Designing a minibinder against an Enterococcus DUF2508 family protein

The site on this target, a DUF2508 family protein from Enterococcus, posed a problem of mixed chemistry. A tryptophan and a methionine lay among acidic and polar side chains, where one helix gave way to a short loop and another began. A binder had to cover greasy surface while supplying partners for any polar groups it took away from water. All structures and binding effects described here were computed, and none was measured.

Target sequence: MLNKKNIMGIIQDHQDEIDQLEYELEQARQWCMTESVKSLSNRLSYLRDNQYRYKLQAKAWGLIEKV

Starting design, 94 residues: NSLLSSSGYSSSEVRELRRALAEAIENDDAESALKAIKEAQEVFRAAGDKERADQIERVLANLAGIPEDDEKDERIKKSLLLNFAKDVLKALSQ

The predicted pose of the binder on its target:
Amino acid sequence: MLNKKNIMGIIQDHQDEIDQLEYELEQARQWCMTESVKSLSNRLSYLRDNQYRYKLQAKAWGLIEKV
Amino acid sequence: NSLLSSSGYSSSEVRELRRALAEAIENDDAESALKAIKEAQEVFRAAGDKERADQIERVLANLAGIPEDDEKDERIKKSLLLNFAKDVLKALSQ
């Protein structure tokens, strides 16, 4: 259940996974793993979009000033 | 299936290899994925696809070069290996 108590943790969890996927994507590109680049890019877009929506809610709740 | 006709492997052997690879991916099974990738490398090499076999060699060497100093490193290596298994499965399906 999304609430003021857990939303910042969820945003951080998304950031942690985003950071890992950005590293993996860089390796996949350097290693010419074409299908992996596609799947990692798609997953990364999904996580970034979700995190953005959580940040919008956190801002609306006054927990952060900028998204 | 030019890979099958060139390699000396039967269609059932390659199909079984594709199944093993797909199962490893679905189950997040890095050990099975690694085994299946090495088997696929042999199929590509026997078929004369040196470029694909060399790519597999380089990727596996690069993965071995990533330190396993902590849990994050292990997670990254597993994730990269399983993603590479998808690349190999695609190549075997052509």

The starting design met the target with its third and fourth helices. Helix 3 lay against target W31 and the C32–M33 loop, while helix 4 ran from target Q20 to E35 and S36. Each step applied one or more substitutions to the baseline, the best design up to that point. Substitutions always refer to binder residues.

1. R58F replaced an arginine on helix 3 that had no lasting contact with the target. Predicted binding was essentially unchanged, and the starting design remained the baseline. The new phenyl ring did rest against target W31. Aromatic rings often pair well, but any benefit here may have been offset by the cost of putting a hydrophobic group at a partly exposed position.

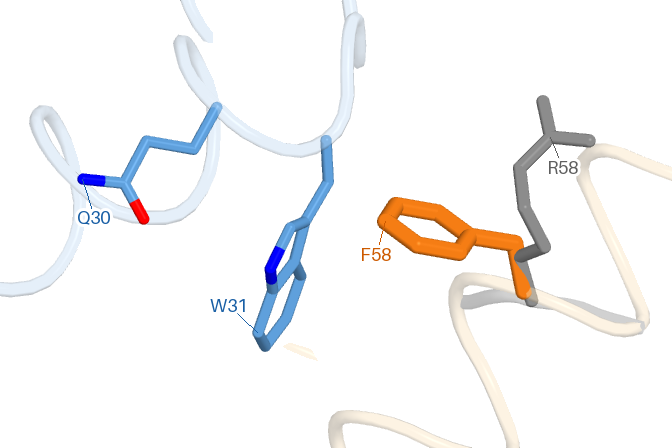
R58F near target Q30 and W31, with the old side chain in gray, the new one in orange and target residues in blue. Only one of the repeated predictions is pictured each time, with dashes for its possible hydrogen bonds; the discussion ignores those that don't recur across predictions.

2. N62Y, R75Y, I76N and D87M were made together. Binder N62 had lain against target W31, R75 had hydrogen-bonded to target Q20, and I76 had touched target Q20 and Y23. Binder D87 had contacted target M33 and E35 and formed hydrogen bonds with the backbone of T34, E35 and S36 and with the S36 side chain. The modelled interface deteriorated sharply, and the set was dropped. The variant could not be placed reliably on the target. Methionine cannot reproduce the hydrogen bonding of a carboxylate, which was one plausible cause, but the other substitutions could also have contributed.

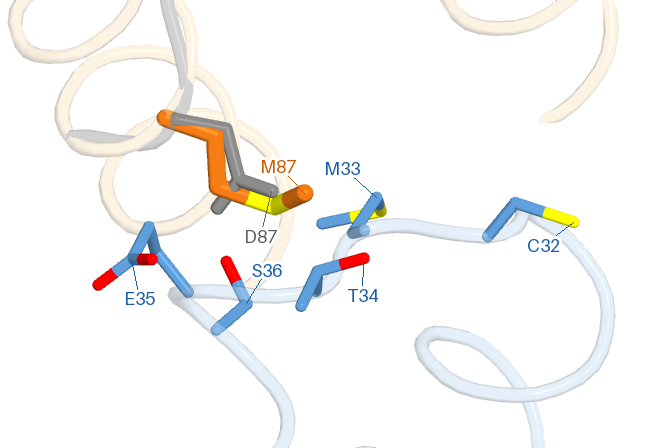
D87M beside target C32 through S36, with the variant overlaid on the earlier design's pose.

3. I66L changed a residue in the loop after helix 3, where isoleucine only grazed target W31. The modelled interaction got stronger, and this variant became the baseline. Leucine settled properly against the tryptophan. The two side chains have the same volume, but leucine branches one carbon farther from the backbone, which probably brought its methyl groups within better reach of the indole ring.

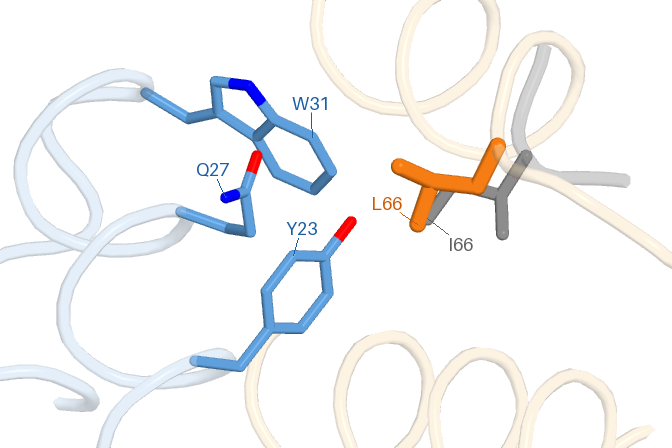
I66L with target Y23, Q27 and W31.

4. D87Y exchanged the helix 4 aspartate that hydrogen-bonded to the target's T34–S36 backbone and S36 side chain. This substitution was expected to reduce affinity greatly and was not kept. No dependable bound arrangement emerged. Backbone NH groups at the start of a helix lack partners within that helix, and a small, negatively charged side chain suits them well. Binder D87 appeared to cap the target helix in this way, a role that a bulky, neutral tyrosine was unlikely to fill.

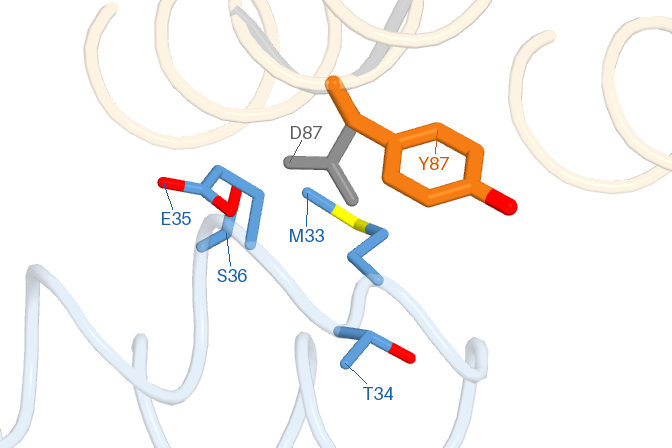
D87Y beside target M33 through S36, with the variant overlaid on the earlier design's pose.

5. L66F enlarged the loop residue that now rested on target W31. Predicted binding was reduced, so leucine stayed. Phenylalanine kept the W31 contact and also reached target Y23 and Q27, yet touching more of the target did not help. The contacts alone did not explain this, though a rigid ring may have been harder for the loop to accommodate than leucine.

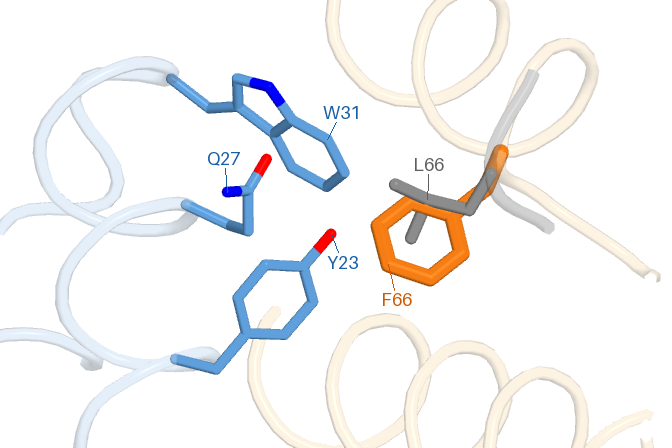
L66F with target Y23, Q27 and W31.

6. P67Q, R75H, F84R and K90R were combined. In the baseline, binder P67 had no persistent target contact, R75 only brushed target Q20, and F84 lay against target M33. Binder K90 formed a salt bridge with target E35, close to the like charge of target K38. The modelled interaction became much weaker, and the baseline was retained. The position of the variant on the target was uncertain. Putting a charged arginine against the nonpolar M33 seemed a likely liability, although its effect could not be separated from the rest.

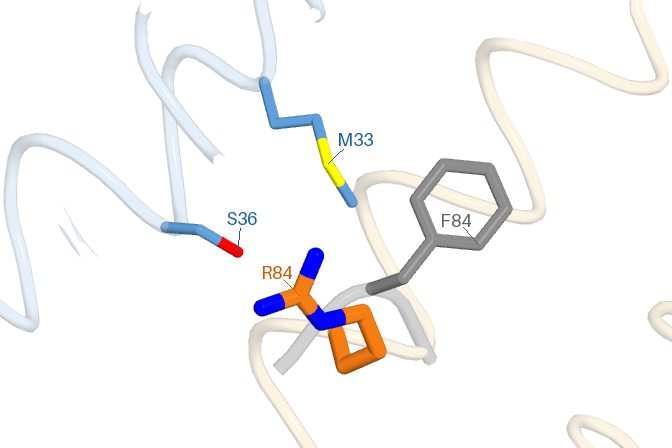
F84R with target M33 and S36.

7. Q55A, L63I, L80M and D87Q came as one set. Binder Q55 had hydrogen-bonded to the backbone of target C32, L63 had touched target W31, and L80 had lain across target E24, Q27 and W31. Binder D87 still held the target's T34–S36 stretch. A large drop in predicted binding followed, and none of these was carried forward. The complex had no trustworthy geometry from which to read contacts. Alanine lacks a side-chain hydrogen-bonding group, and glutamine is longer than aspartate and uncharged, so polar anchoring may have suffered alongside the packing.

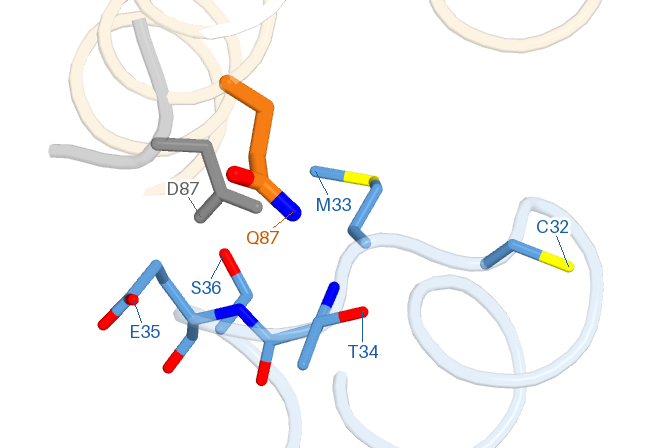
D87Q beside target C32 through S36.

8. L63F put an aromatic ring in place of a helix 3 leucine that sat against target W31. The modelled interface deteriorated severely, and L63 was kept. Despite its greater size, phenylalanine made only a glancing contact with the tryptophan. The ring probably did not fit the space that leucine had occupied, disturbing the surface that received W31.

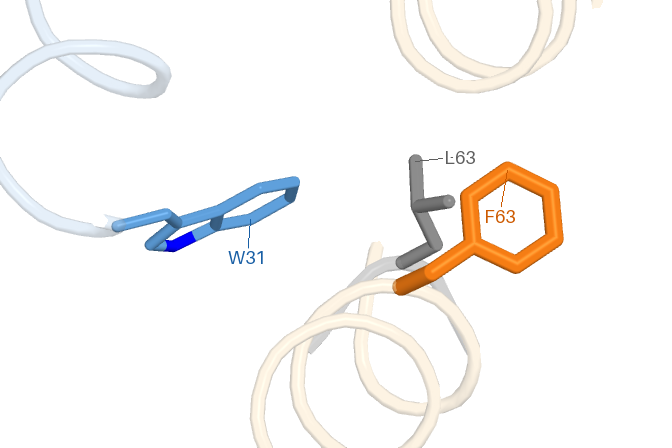
L63F with target W31.

9. Q55H altered the helix 3 glutamine that hydrogen-bonded to the backbone of target C32. The substitution was expected to enhance affinity and entered the baseline. Histidine bonded to the backbone of target W31. Elsewhere, binder N83 gained contact with target L40, and binder K86 formed a hydrogen bond with target S39. The less flexible imidazole may have offered a better-positioned donor to the carbonyls at the end of the target helix, with a small shift in seating accounting for the distant contacts.

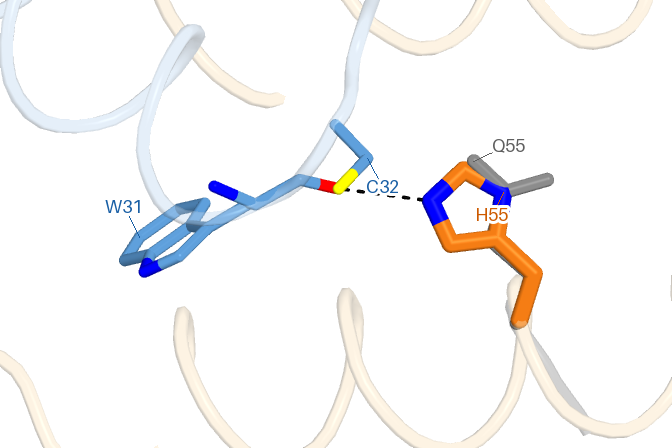
Q55H with target W31 and C32.

10. N62R lengthened a helix 3 side chain that lay against target W31 and gave it a positive charge. The modelled interaction got weaker, leaving the baseline as it was. Arginine still touched the tryptophan. Although cations can interact favorably with aromatic rings, no benefit showed here, and the contacts gave no clear reason for the decline.

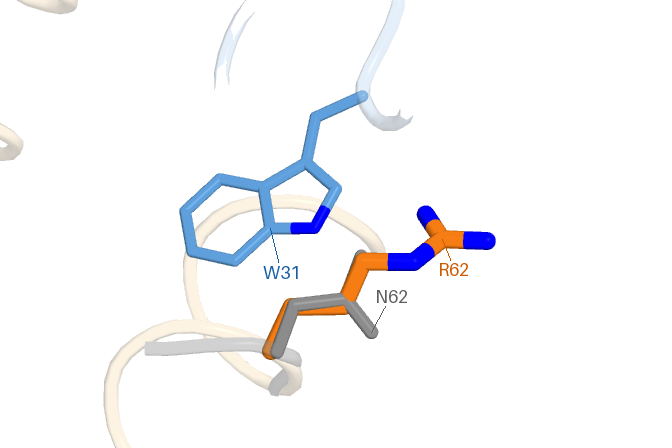
N62R with target W31.

11. N62Q, I76V, D87G and K90S were introduced together. Binder N62 had touched target W31, and I76 had touched target Q20 and Y23. Binder D87 had hydrogen-bonded to target T34–S36, and K90 had paired with target E35. Predicted binding was greatly reduced, and the variant was set aside. Q62 and V76 preserved the contacts of their predecessors, but G87 only skimmed E35 and S90 had no steady partner. The bond from binder K86 to target S39 also disappeared. The loss of the helix cap and salt bridge was the likeliest cause, in line with step 4, though no single substitution was isolated.

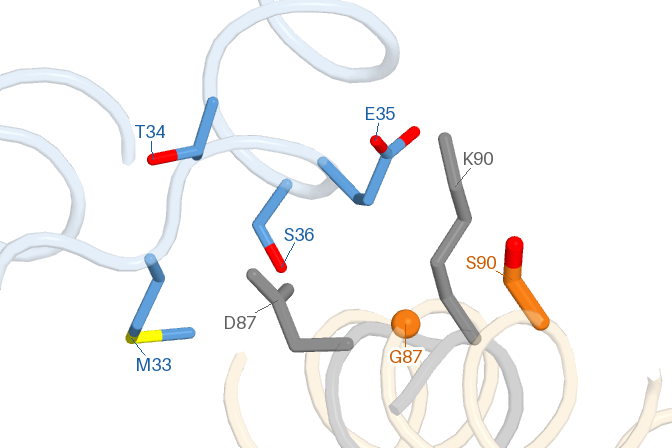
D87G and K90S beside target M33 through S36.

12. N62M made the asparagine next to target W31 into a flexible, nonpolar residue. The modelled interface deteriorated, and asparagine was retained. Methionine maintained the contact with W31, so the contacts again offered no explanation. Greater hydrophobicity beside the tryptophan was evidently not enough in itself.

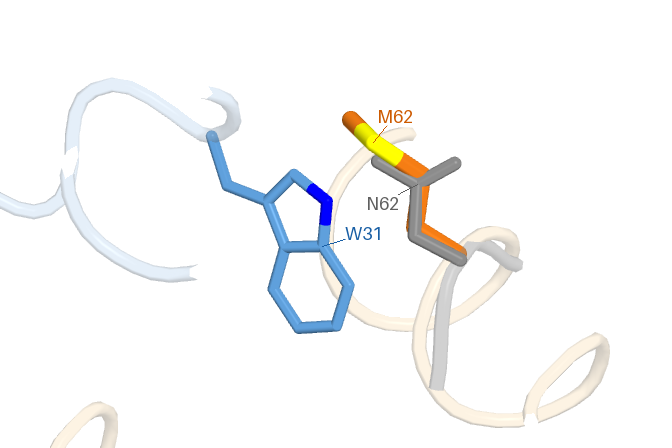
N62M with target W31.

13. R58F, E68D, S79H and N83L were applied together. Binder R58 and E68 had no stable target contacts, while S79 hydrogen-bonded to target E24. Binder N83 touched target L40 and made a backbone hydrogen bond with target S36. Predicted binding was improved, and all four joined the baseline. F58 lay against target W31, and D68 stayed clear of the target. H79 kept the bond to E24 and added close packing against it, while L83 preserved both the S36 bond and the L40 contact. The bond from binder K86 to target S39 was lost, but binder K90 was no longer near the like charge of target K38. A nonpolar partner for L40 and fuller coverage of E24 were plausible sources of the gain. R58F alone had been neutral in an earlier background, and the credit could not be assigned to any one substitution.

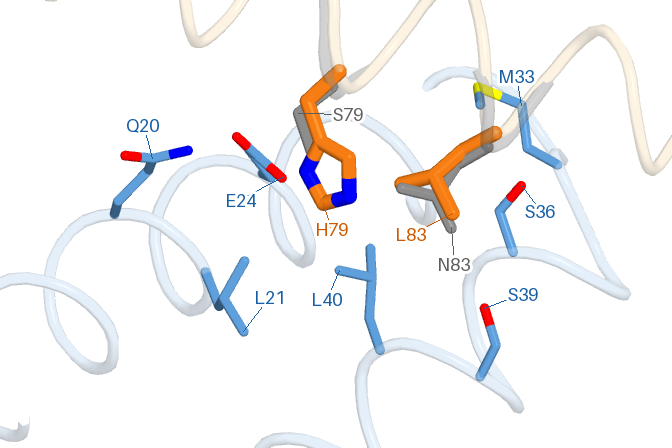
N83L and S79H with nearby target residues, including E24, M33, S36 and L40.

14. N62K placed a lysine where asparagine touched target W31. The modelled interaction stayed about as strong, and the baseline kept N62. Lysine also lay against the tryptophan. The contacts did not reveal why it was tolerated when arginine and methionine had scored no such tie, and the comparison was complicated by the changed baseline, which now included F58 nearby.

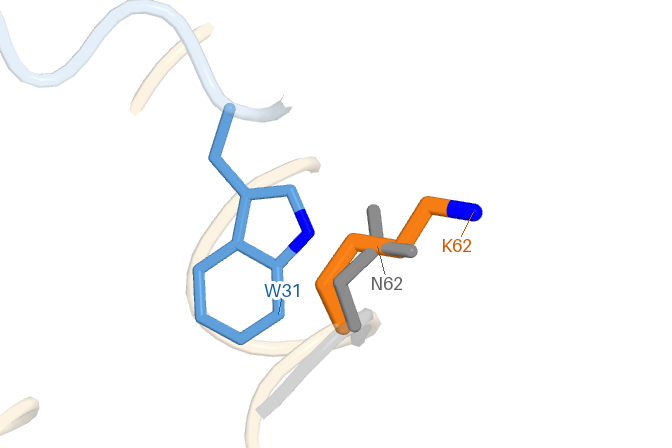
N62K with target W31.

15. A61G removed the methyl group of a helix 3 residue with no regular target contact. No appreciable change in affinity was predicted, and alanine stayed. Glycine made no contact either, although binder K90 was again close to target K38. Glycine tends to destabilize helices, but this position seemed to matter little to the modelled interface.

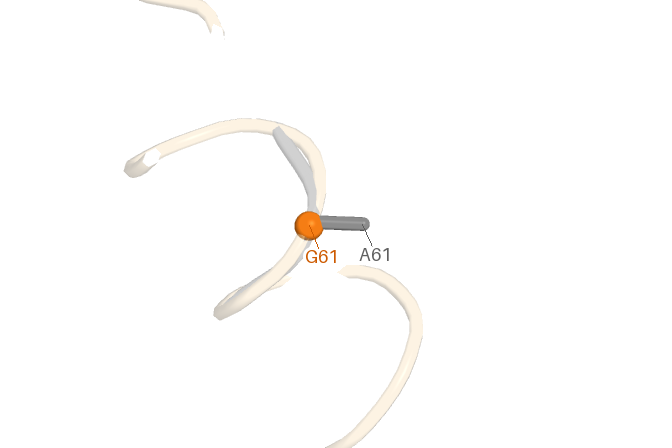
A61G, with no target residue close enough to be drawn.

16. L83D put a carboxylate on helix 4 where leucine had touched target L40 and made a backbone hydrogen bond with target S36. The modelled interaction got far weaker, so L83 remained. The S36 bond survived, but the L40 contact vanished and the aspartate sat near the like charge of target E24. Binder H55 lost a bond to the target C32 backbone that it made in the baseline, and binder K90 approached target K38. Binder H79 gained a bond to target Q20. Charge repulsion and lost packing probably explained the result, since neutral asparagine and leucine had both been accommodated here.

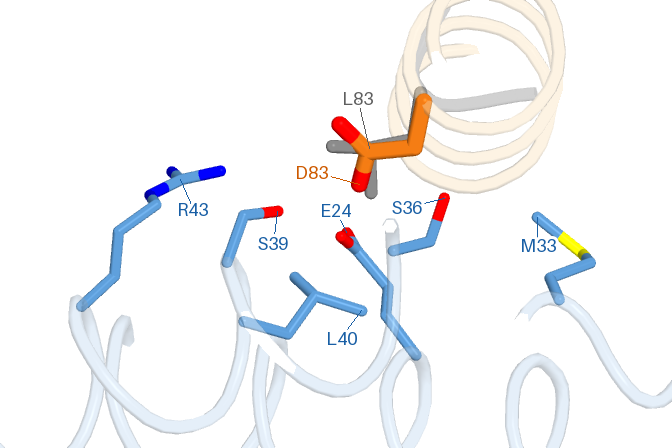
L83D with nearby target residues, including E24, S36, L40 and R43.

17. L80A shortened the helix 4 leucine that spanned target E24, Q27 and W31. Predicted binding fell steeply, and the substitution was rejected. The variant had no well-defined placement on the target. A lone methyl group probably left a gap in the middle of the interface and removed support from W31.

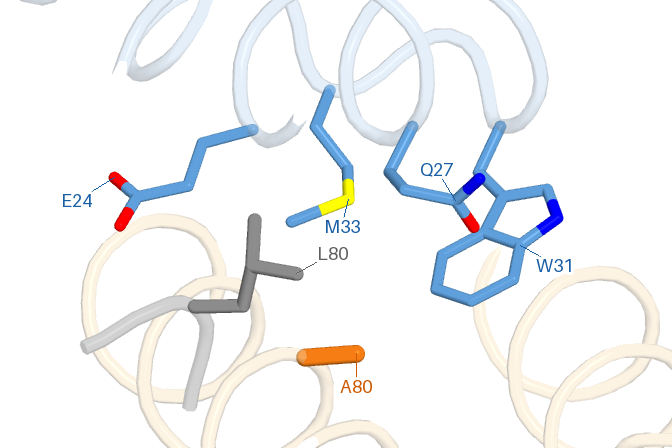
L80A with target E24, Q27, W31 and M33.

The best design overall was the baseline established in step 13, which carried Q55H, R58F, I66L, E68D, S79H and N83L. Its predicted binding was much better than that of the starting design, and its interface was modelled with confidence.

Final design: NSLLSSSGYSSSEVRELRRALAEAIENDDAESALKAIKEAQEVFRAAGDKERADHIEFVLANLAGLPDDDEKDERIKKHLLLLFAKDVLKALSQ

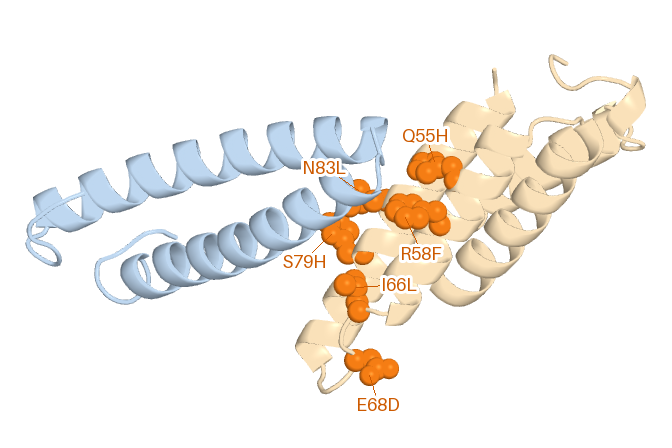
The whole final complex, with the target in pale blue, the binder in pale orange and the side chains that differ from the start as orange spheres.

The predictions favored a closely fitted, largely nonpolar surface around target W31 and M33. Binder F58, V59, N62, L63, L66 and L80 surrounded the tryptophan, and V59 and F84 covered the methionine. Leucine was the preferred residue at 63, 66 and 80: phenylalanine at the first two or alanine at the last weakened the modelled interaction. Nothing tried at 62 improved on asparagine.

Among the polar contacts, the predictions favored aspartate at binder position 87 to cap the target's T34–S36 backbone, and histidine at 55 to bond with the backbone of target W31 and C32. Binder K90 paired with target E35, H79 with target E24, and R75 and I76 met the Q20 and Y23 end of the site, though none of these was tested alone. Position 83 was best served by a neutral side chain able to reach target L40. The changes to avoid, according to the models, were replacing D87, crowding or hollowing out the leucines around W31, and placing a negative charge at 83 beside target E24.